Editing an antibody against a plant ACT-like domain

The target, from a rosid bHLH transcription factor with an ACT-like domain: MKEEESVGASASCNSSVADVQVKISGSNVIVRVISHKIVGQVSKIITVFERLSFEVLHLNISSMEDTVLYQFVVKIGLECQLSLEELAVGVQQTFCDQKMLTSTG

The starting antibody Fv: VH: QVQLQESGAELMKPGASVKLSCKTSGYTFTNYNMEWLKQRPGHGLEWVGEIIIVLNVPKYNEKFKGRATFTADTSSNMAYMQLSSLTTEDSAIYYCARDYNGGVPAMDYWGQGTSVTVSS VL: DIVMTQSPSSLSVSAGEKVTLSCKSSQSLLNKYTGNNYLAWYQQKPGQAPKLLIYGASTRYSGVPDRFTGSGSGTDFTLTISSVQAEDLAVYYCQNNSPRLSTFGAGTKLELK

Modelled complex:
Amino acid sequence: MKEEESVGASASCNSSVADVQVKISGSNVIVRVISHKIVGQVSKIITVFERLSFEVLHLNISSMEDTVLYQFVVKIGLECQLSLEELAVGVQQTFCDQKMLTSTG
Amino acid sequence: QVQLQESGAELMKPGASVKLSCKTSGYTFTNYNMEWLKQRPGHGLEWVGEIIIVLNVPKYNEKFKGRATFTADTSSNMAYMQLSSLTTEDSAIYYCARDYNGGVPAMDYWGQGTSVTVSS
Amino acid sequence: DIVMTQSPSSLSVSAGEKVTLSCKSSQSLLNKYTGNNYLAWYQQKPGQAPKLLIYGASTRYSGVPDRFTGSGSGTDFTLTISSVQAEDLAVYYCQNNSPRLSTFGAGTKLELK
Repeated sequence: MKEEESVGASASCNSSVADVQVKISGSNVIVRVISHKIVGQVSKIITVFERLSFEVLHLNISSMEDTVLYQFVVKIGLECQLSLEELAVGVQQTFCDQKMLTSTG
Repeated sequence: QVQLQESGAELMKPGASVKLSCKTSGYTFTNYNMEWLKQRPGHGLEWVGEIIIVLNVPKYNEKFKGRATFTADTSSNMAYMQLSSLTTEDSAIYYCARDYNGGVPAMDYWGQGTSVTVSS
Repeated sequence: DIVMTQSPSSLSVSAGEKVTLSCKSSQSLLNKYTGNNYLAWYQQKPGQAPKLLIYGASTRYSGVPDRFTGSGSGTDFTLTISSVQAEDLAVYYCQNNSPRLSTFGAGTKLELK
């Protein structure tokens, strides 16, 4: 079991926005995210975990000025096929530009 | 100018397999998920499943387990759905739809639909 | 599976009238961590793909007229059209769009007298 091996994965659509670290902790995964404050961002991250059938056990949010630290403890499923790097990519992708609320003509 | 262009109508026999395509343009393909939906007259809309494009992770409605296969080609911005062991109950219009990968999912752009007819 | 029940199945009204469509889910659609409801409303006109009207139970999608209002939380949701226009002739679907599994209601057909 590789509980202390940090993947150090940093796959990013916009790395200037967020820093994501993923570590194994037993049958759980600890996901740390450092970013500037974005309205609704925690909901995006939780939704990705739920799409992957992960269970969010704990969430701690710490903020200082315009910087936010999210720390998730998630229970991953026995059938999870993702590497820690792939999981970090999935979380970082939630910071990519999406324009659902924009009506353009 | 987001567009999802689906492949043309398919006329199939029972037991065959069909592969439907969804060509996307006007947005970054890997930033969104792709949803597949089925609509039969009298039965409304039914979710077939989704693929998380950036991770290449499909998820299927249990009703289609083992028969539906989702794939995507990020070099051509194409999503595909293959449906095997067709029966007449698979006769329907199939849609691809872009899912906003946000805190509250929603399908904001849809393809025009592909008609699949399965008859003996 | 979460069953979505829409009522009525069809409705005939005069232009300018207020219309209220019901959508009920067999389980709560409220996300306990965010307070968001996984509920969307779609409009489908004959021969067309569905179009998004409302997401998160109450947030109007961009470009959707102000006469469309979504409300409700948990298991009971409502779409209200404050003054029906001729172009509102369509079938209206509610959707449970929970990240684990999505299901649709059977739809409400809106007709003008």

The site spans a target helix bearing Ser43, Ile46, Thr47, Glu50 and Arg51, a strand around Val56, and a later stretch that includes Gln93 and Gln98. Numbering runs sequentially along each chain, not by an antibody scheme. Nothing here is measured: every structure and outcome is a prediction. Each mutant is built on and compared with the working design, the best so far.

1. Q: What does heavy-chain Y32F do in CDR-H1? A: Predicted binding is essentially unchanged, and Tyr32 stays. The tyrosine rests against target Gln98 and hydrogen-bonds to the backbone of target Lys99. Phenylalanine, lacking the hydroxyl, only grazes target Gln93. A new bond from heavy-chain Tyr109 to the backbone of target Thr102 may offset the loss.

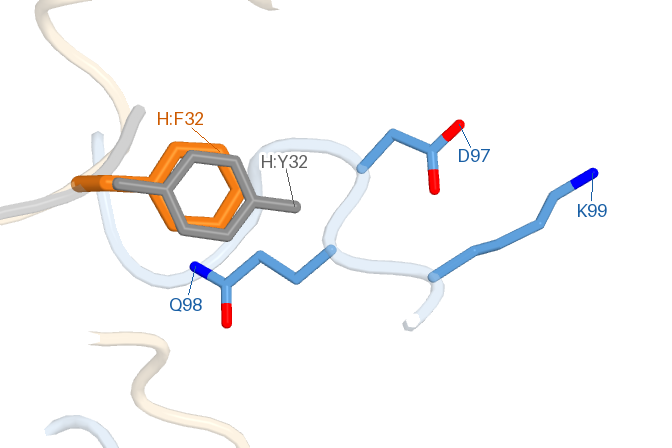
Heavy-chain Y32F with target Asp97, Gln98 and Lys99, showing the old side chain in gray, the new in orange and target residues in blue. Only one of the repeated predictions is pictured each time, with dashes for its possible hydrogen bonds; some don't hold up in repeat predictions, and the text doesn't count them.

2. Q: How does heavy-chain G103I + light-chain Y55R fare? A: It is a poorer predicted binder and is dropped. In CDR-H3, isoleucine meets target Gly40, and its backbone hydrogen bond goes to target Ser43 instead of Thr47. In the light-chain framework, arginine gives up the tyrosine's packing against target Met100 and Leu101. Heavy-chain Glu35 also loses its salt bridge to target Arg51. Either edit could be responsible.

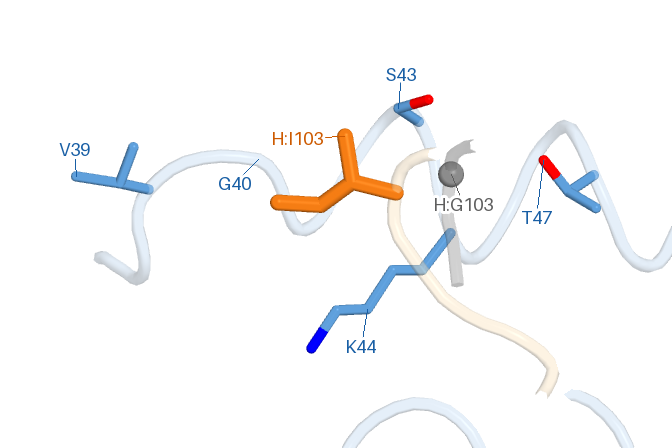
Heavy-chain G103I with target Gly40, Ser43 and Thr47.

3. Q: What about heavy-chain I52L in CDR-H2? A: It scores about level with the working design and is not kept. Both isomers lie against target Arg51 and Leu52. Heavy-chain Glu35 and Glu50 lose their salt bridges to target Arg51, and the contacts do not explain why that costs so little.

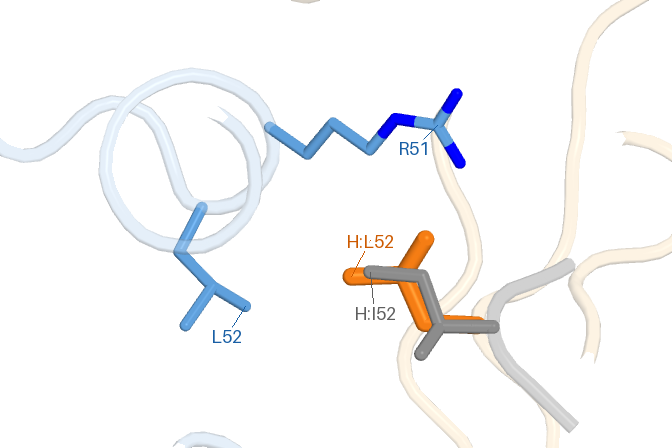
Heavy-chain I52L with target Arg51 and Leu52.

4. Q: What follows from light-chain S62P in CDR-L2? A: Predicted affinity holds steady, and the working design stands. Serine only brushes target Leu101 and Ser103, and proline makes no lasting contact, so this position seems peripheral.

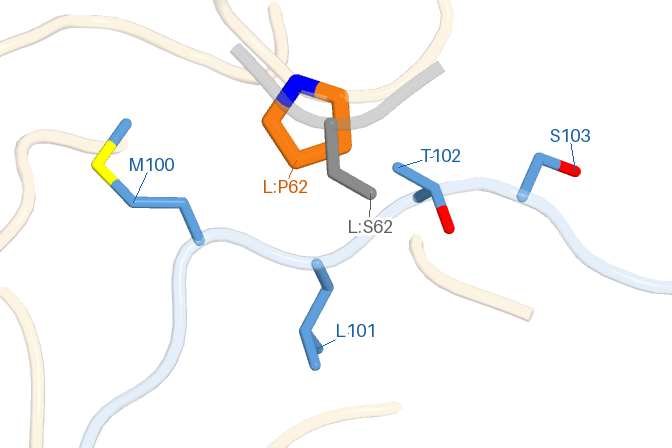
Light-chain S62P with target Leu101 and Ser103.

5. Q: What happens with heavy-chain N101G + light-chain N31Q? A: Predicted binding is improved, and both edits enter the working design. In CDR-H3, glycine gives up a hydrogen bond to target Gln93 and only skims target Lys44 and Gln98. In CDR-L1, the longer glutamine keeps the bond to target Glu50 and adds packing against Ile46, while light-chain Tyr33 reaches target Leu59. Extra packing or a freer loop may help, but the effects cannot be separated.

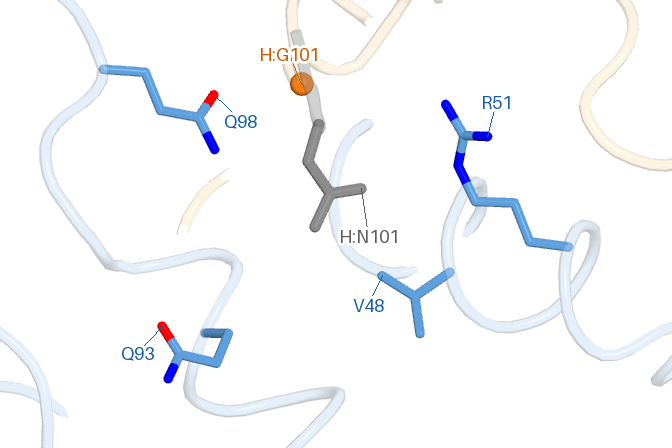
Heavy-chain N101G with target Arg51, Gln93 and Gln98.

6. Q: And heavy-chain G101R + light-chain Q31R, at the same positions? A: This mutant is far less likely to bind, by the model, and is discarded. No reliable bound arrangement emerges, so there are no new contacts to read. Long, charged side chains may fit poorly where glycine lay near target Lys44, or where glutamine met target Ile46 and Glu50.

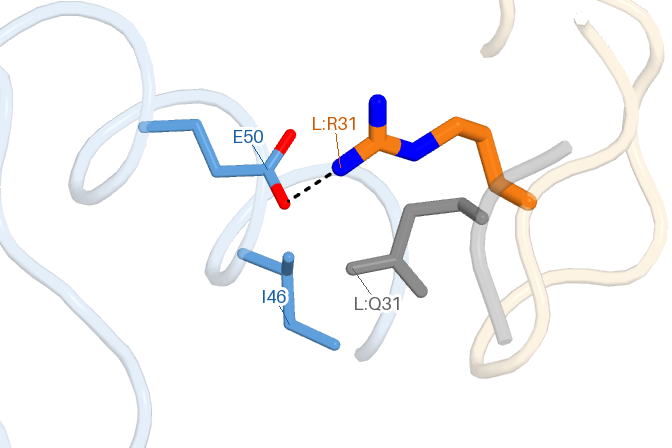
Light-chain Q31R with target Ile46 and Glu50.

7. Q: How does heavy-chain P105T in CDR-H3 compare? A: Predicted affinity decreases, so Pro105 remains. Proline sits against target Thr47 and Arg51, whereas threonine keeps only Arg51. Light-chain Tyr38 gains a hydrogen bond to target Thr47, but light-chain Gln31 loses its bond to target Glu50, and CDR-H2 loses some packing. The rigid ring probably helps shape the loop against the helix.

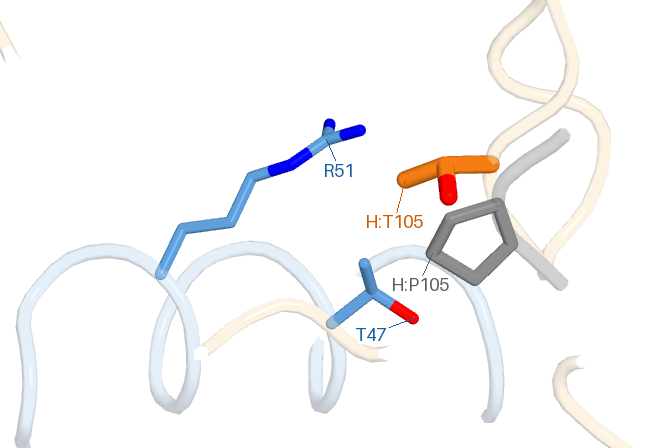
Heavy-chain P105T with target Thr47 and Arg51.

8. Q: What does light-chain Y38R do in CDR-L1? A: It scores far below the working design and is dropped. Tyrosine's hydrogen bond to target Glu50 becomes a salt bridge, which looks attractive. However, light-chain Asn36 loses its bond to target Ser43, and light-chain Pro99 comes away from target Thr47. In these surroundings, the charge pair seems to come at the expense of neighboring contacts.

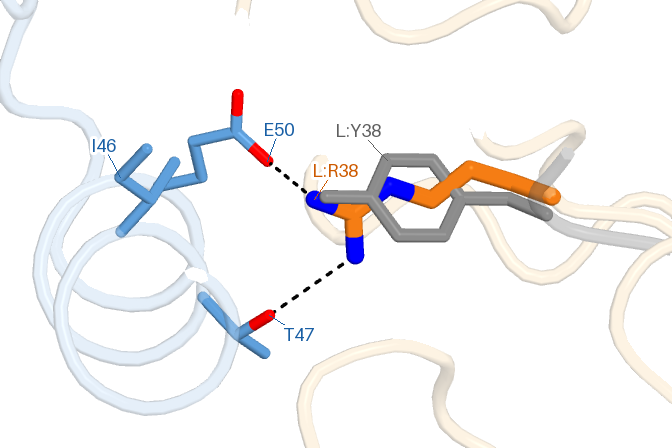
Light-chain Y38R with target Ile46, Thr47 and Glu50.

9. Q: What about light-chain Y38V? A: Predicted binding is sharply reduced, and Tyr38 stays. Short, nonpolar valine cannot replace the hydrogen bond to target Glu50 and finds no stable partner. Heavy-chain Pro105 also parts from target Thr47, and light-chain Tyr33 from target Leu59, suggesting that Tyr38 supports the surrounding fit.

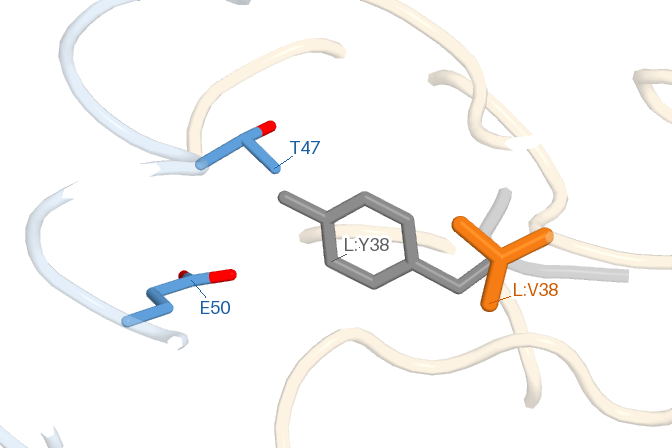
Light-chain Y38V with target Thr47 and Glu50.

10. Q: What comes of heavy-chain N33T in CDR-H1? A: Predicted affinity increases, and the edit joins the working design. Both side chains lie against target Arg51, so the gains appear elsewhere: heavy-chain Val57 meets target Leu52, and heavy-chain Ala106 meets target Met100. The compact, branched threonine may let neighboring loops settle closer.

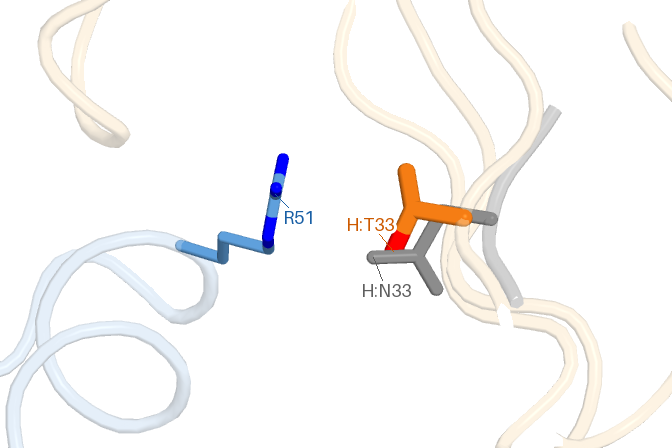
Heavy-chain N33T with target Arg51.

11. Q: How does heavy-chain G101Q fare? A: It is less likely to bind, by the model, so glycine remains. Where glycine made only glancing contacts, glutamine bonds through its backbone to target Arg51. Meanwhile heavy-chain Asn31 loses its backbone bonds to target Gln93 and Gln98, and heavy-chain Tyr32 leaves Gln98. A side chain here may crowd CDR-H1 away from the target.

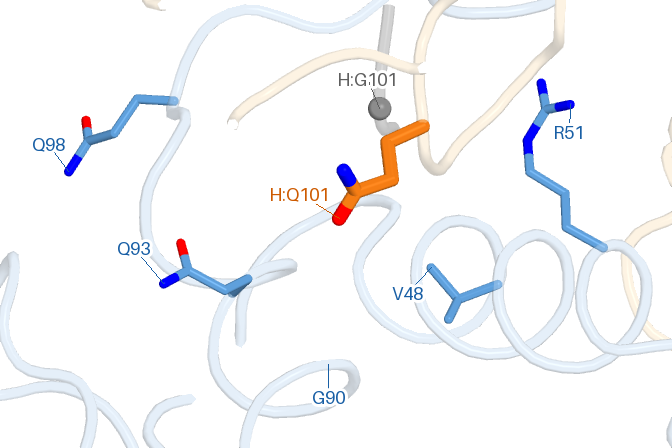
Heavy-chain G101Q with target Arg51, Gln93 and Gln98.

12. Q: What happens with heavy-chain K59R + light-chain Y33R? A: The pair scores below the working design and is set aside. In CDR-H2, arginine keeps lysine's bond to the backbone of target Arg51. In CDR-L1, arginine preserves tyrosine's contacts with the target strand but loses target Ile46. Heavy-chain Asn31 also sheds hydrogen bonds to target Gln93, Asp97 and Gln98. These losses may outweigh new bonds from light-chain Gln31 to target Ser43, though neither edit can be singled out.

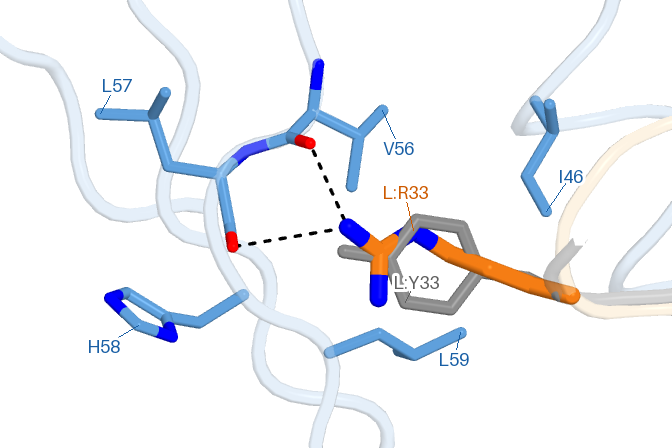
Light-chain Y33R with target Ile46, Val56, Leu57 and Leu59.

13. Q: What does light-chain Y38R + P99V do? A: Predicted binding is about unchanged, and neither edit is kept. Arg38 forms a salt bridge with target Glu50 and a hydrogen bond to target Thr47. In CDR-L3, valine only grazes target Glu50, where proline covered Thr47, Glu50 and Arg51. Removing proline may make room for the arginine that fared so poorly in mutant 8, although the working design has also gained heavy-chain N33T since then.

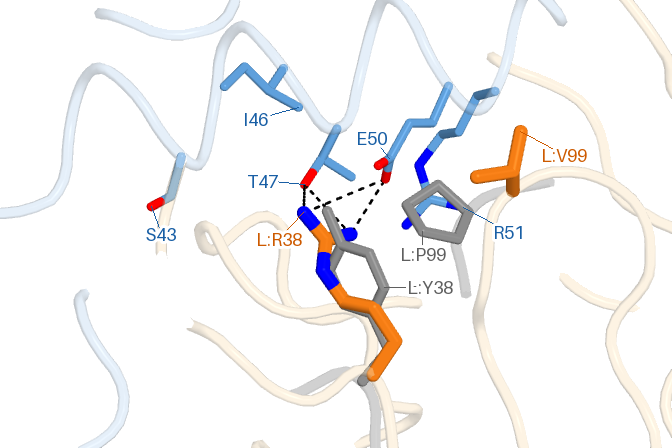
Light-chain Y38R + P99V with target Thr47, Glu50 and Arg51.

14. Q: How does heavy-chain G103H + light-chain Y33L compare? A: It scores about the same, leaving the working design as it is. Histidine loses glycine's backbone bond to target Thr47. Leucine keeps hydrophobic contact with target Ile46 and Val56, but lacks tyrosine's bonds to the strand backbone. A new salt bridge from light-chain Arg100 to target Glu50 may compensate.

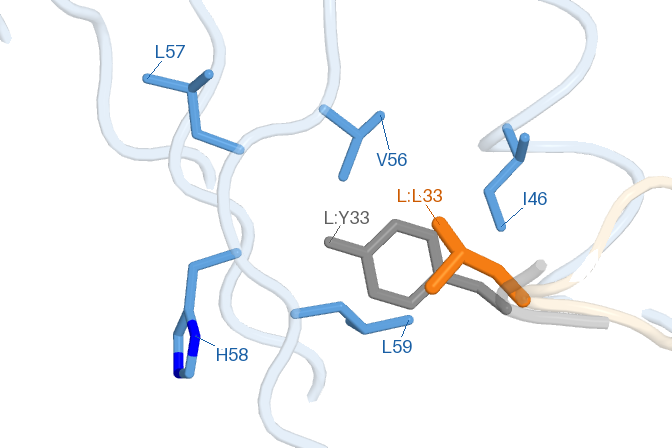
Light-chain Y33L with target Ile46, Val56 and Leu59.

15. Q: What follows from heavy-chain Y100H + light-chain L30V? A: This is a better predicted binder and becomes the working design. In CDR-H3, tyrosine lay against target Gln98 and Met100, while the smaller histidine just brushes Gln98. Light-chain position 30 has no consistent target contact before or after. Heavy-chain Asn31 now bonds to target Gln93 through its side chain, heavy-chain Lys59 reaches the backbone of target Glu50, and heavy-chain Asp99 packs against target Arg51. The benefit looks indirect and could come from either edit.

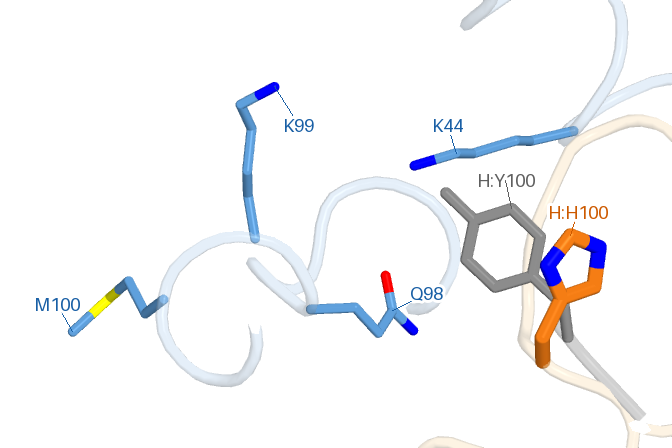
Heavy-chain Y100H with target Gln98 and Met100.

16. Q: What does heavy-chain I52L do on this background? A: Predicted affinity again stays about level, and Ile52 is retained. Leucine holds target Leu52 but loses Arg51, and heavy-chain Val57 parts from target Leu82. Either hydrophobic isomer appears adequate.

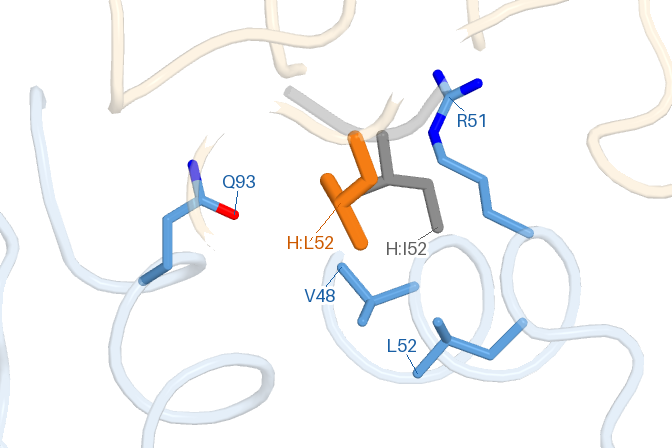
Heavy-chain I52L with target Val48, Arg51, Leu52 and Gln93.

The best design overall is mutant 15, carrying heavy-chain N33T + Y100H + N101G and light-chain L30V + N31Q. It is a far better predicted binder than the start, and its interface is modelled with confidence.

The final sequences: VH: QVQLQESGAELMKPGASVKLSCKTSGYTFTNYTMEWLKQRPGHGLEWVGEIIIVLNVPKYNEKFKGRATFTADTSSNMAYMQLSSLTTEDSAIYYCARDHGGGVPAMDYWGQGTSVTVSS VL: DIVMTQSPSSLSVSAGEKVTLSCKSSQSLVQKYTGNNYLAWYQQKPGQAPKLLIYGASTRYSGVPDRFTGSGSGTDFTLTISSVQAEDLAVYYCQNNSPRLSTFGAGTKLELK

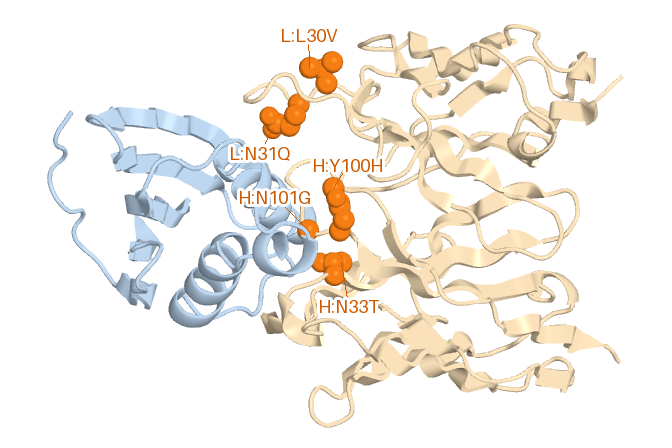
The final complex, with the target pale blue, the binder pale orange and side chains that differ from the start as orange spheres.

So what does this target want from a binder? The predictions favor surrounding target Arg51 with acids and compact packing groups. Heavy-chain Glu35, Glu50 and Asp99 supply the charge, though not every salt bridge seems essential. Beside them sits heavy-chain Thr33, the only gain traced to a single edit. Hydrophobic heavy-chain Ile52, Leu55 and Val57 cover target Leu52, with leucine doing about as well at position 52.

Target Glu50 is best served by neutral hydrogen-bond donors, light-chain Gln31 and Tyr38, while heavy-chain Pro105 and light-chain Pro99 rest against target Thr47. Light-chain Tyr33 offers the target strand both packing and hydrogen bonds, although leucine is tolerated there in a paired edit. Near target Gln93 and Gln98, the favored design uses heavy-chain Asn31 and Tyr32 for contact and keeps CDR-H3 slim, with His100 and Gly101.

The predictions argue against long side chains at heavy-chain 101, threonine in place of heavy-chain Pro105, and replacing light-chain Tyr38 on its own. No mutant that introduces arginine improves predicted binding, even when it gains a salt bridge, so a new contact should be weighed against what the neighboring loops lose.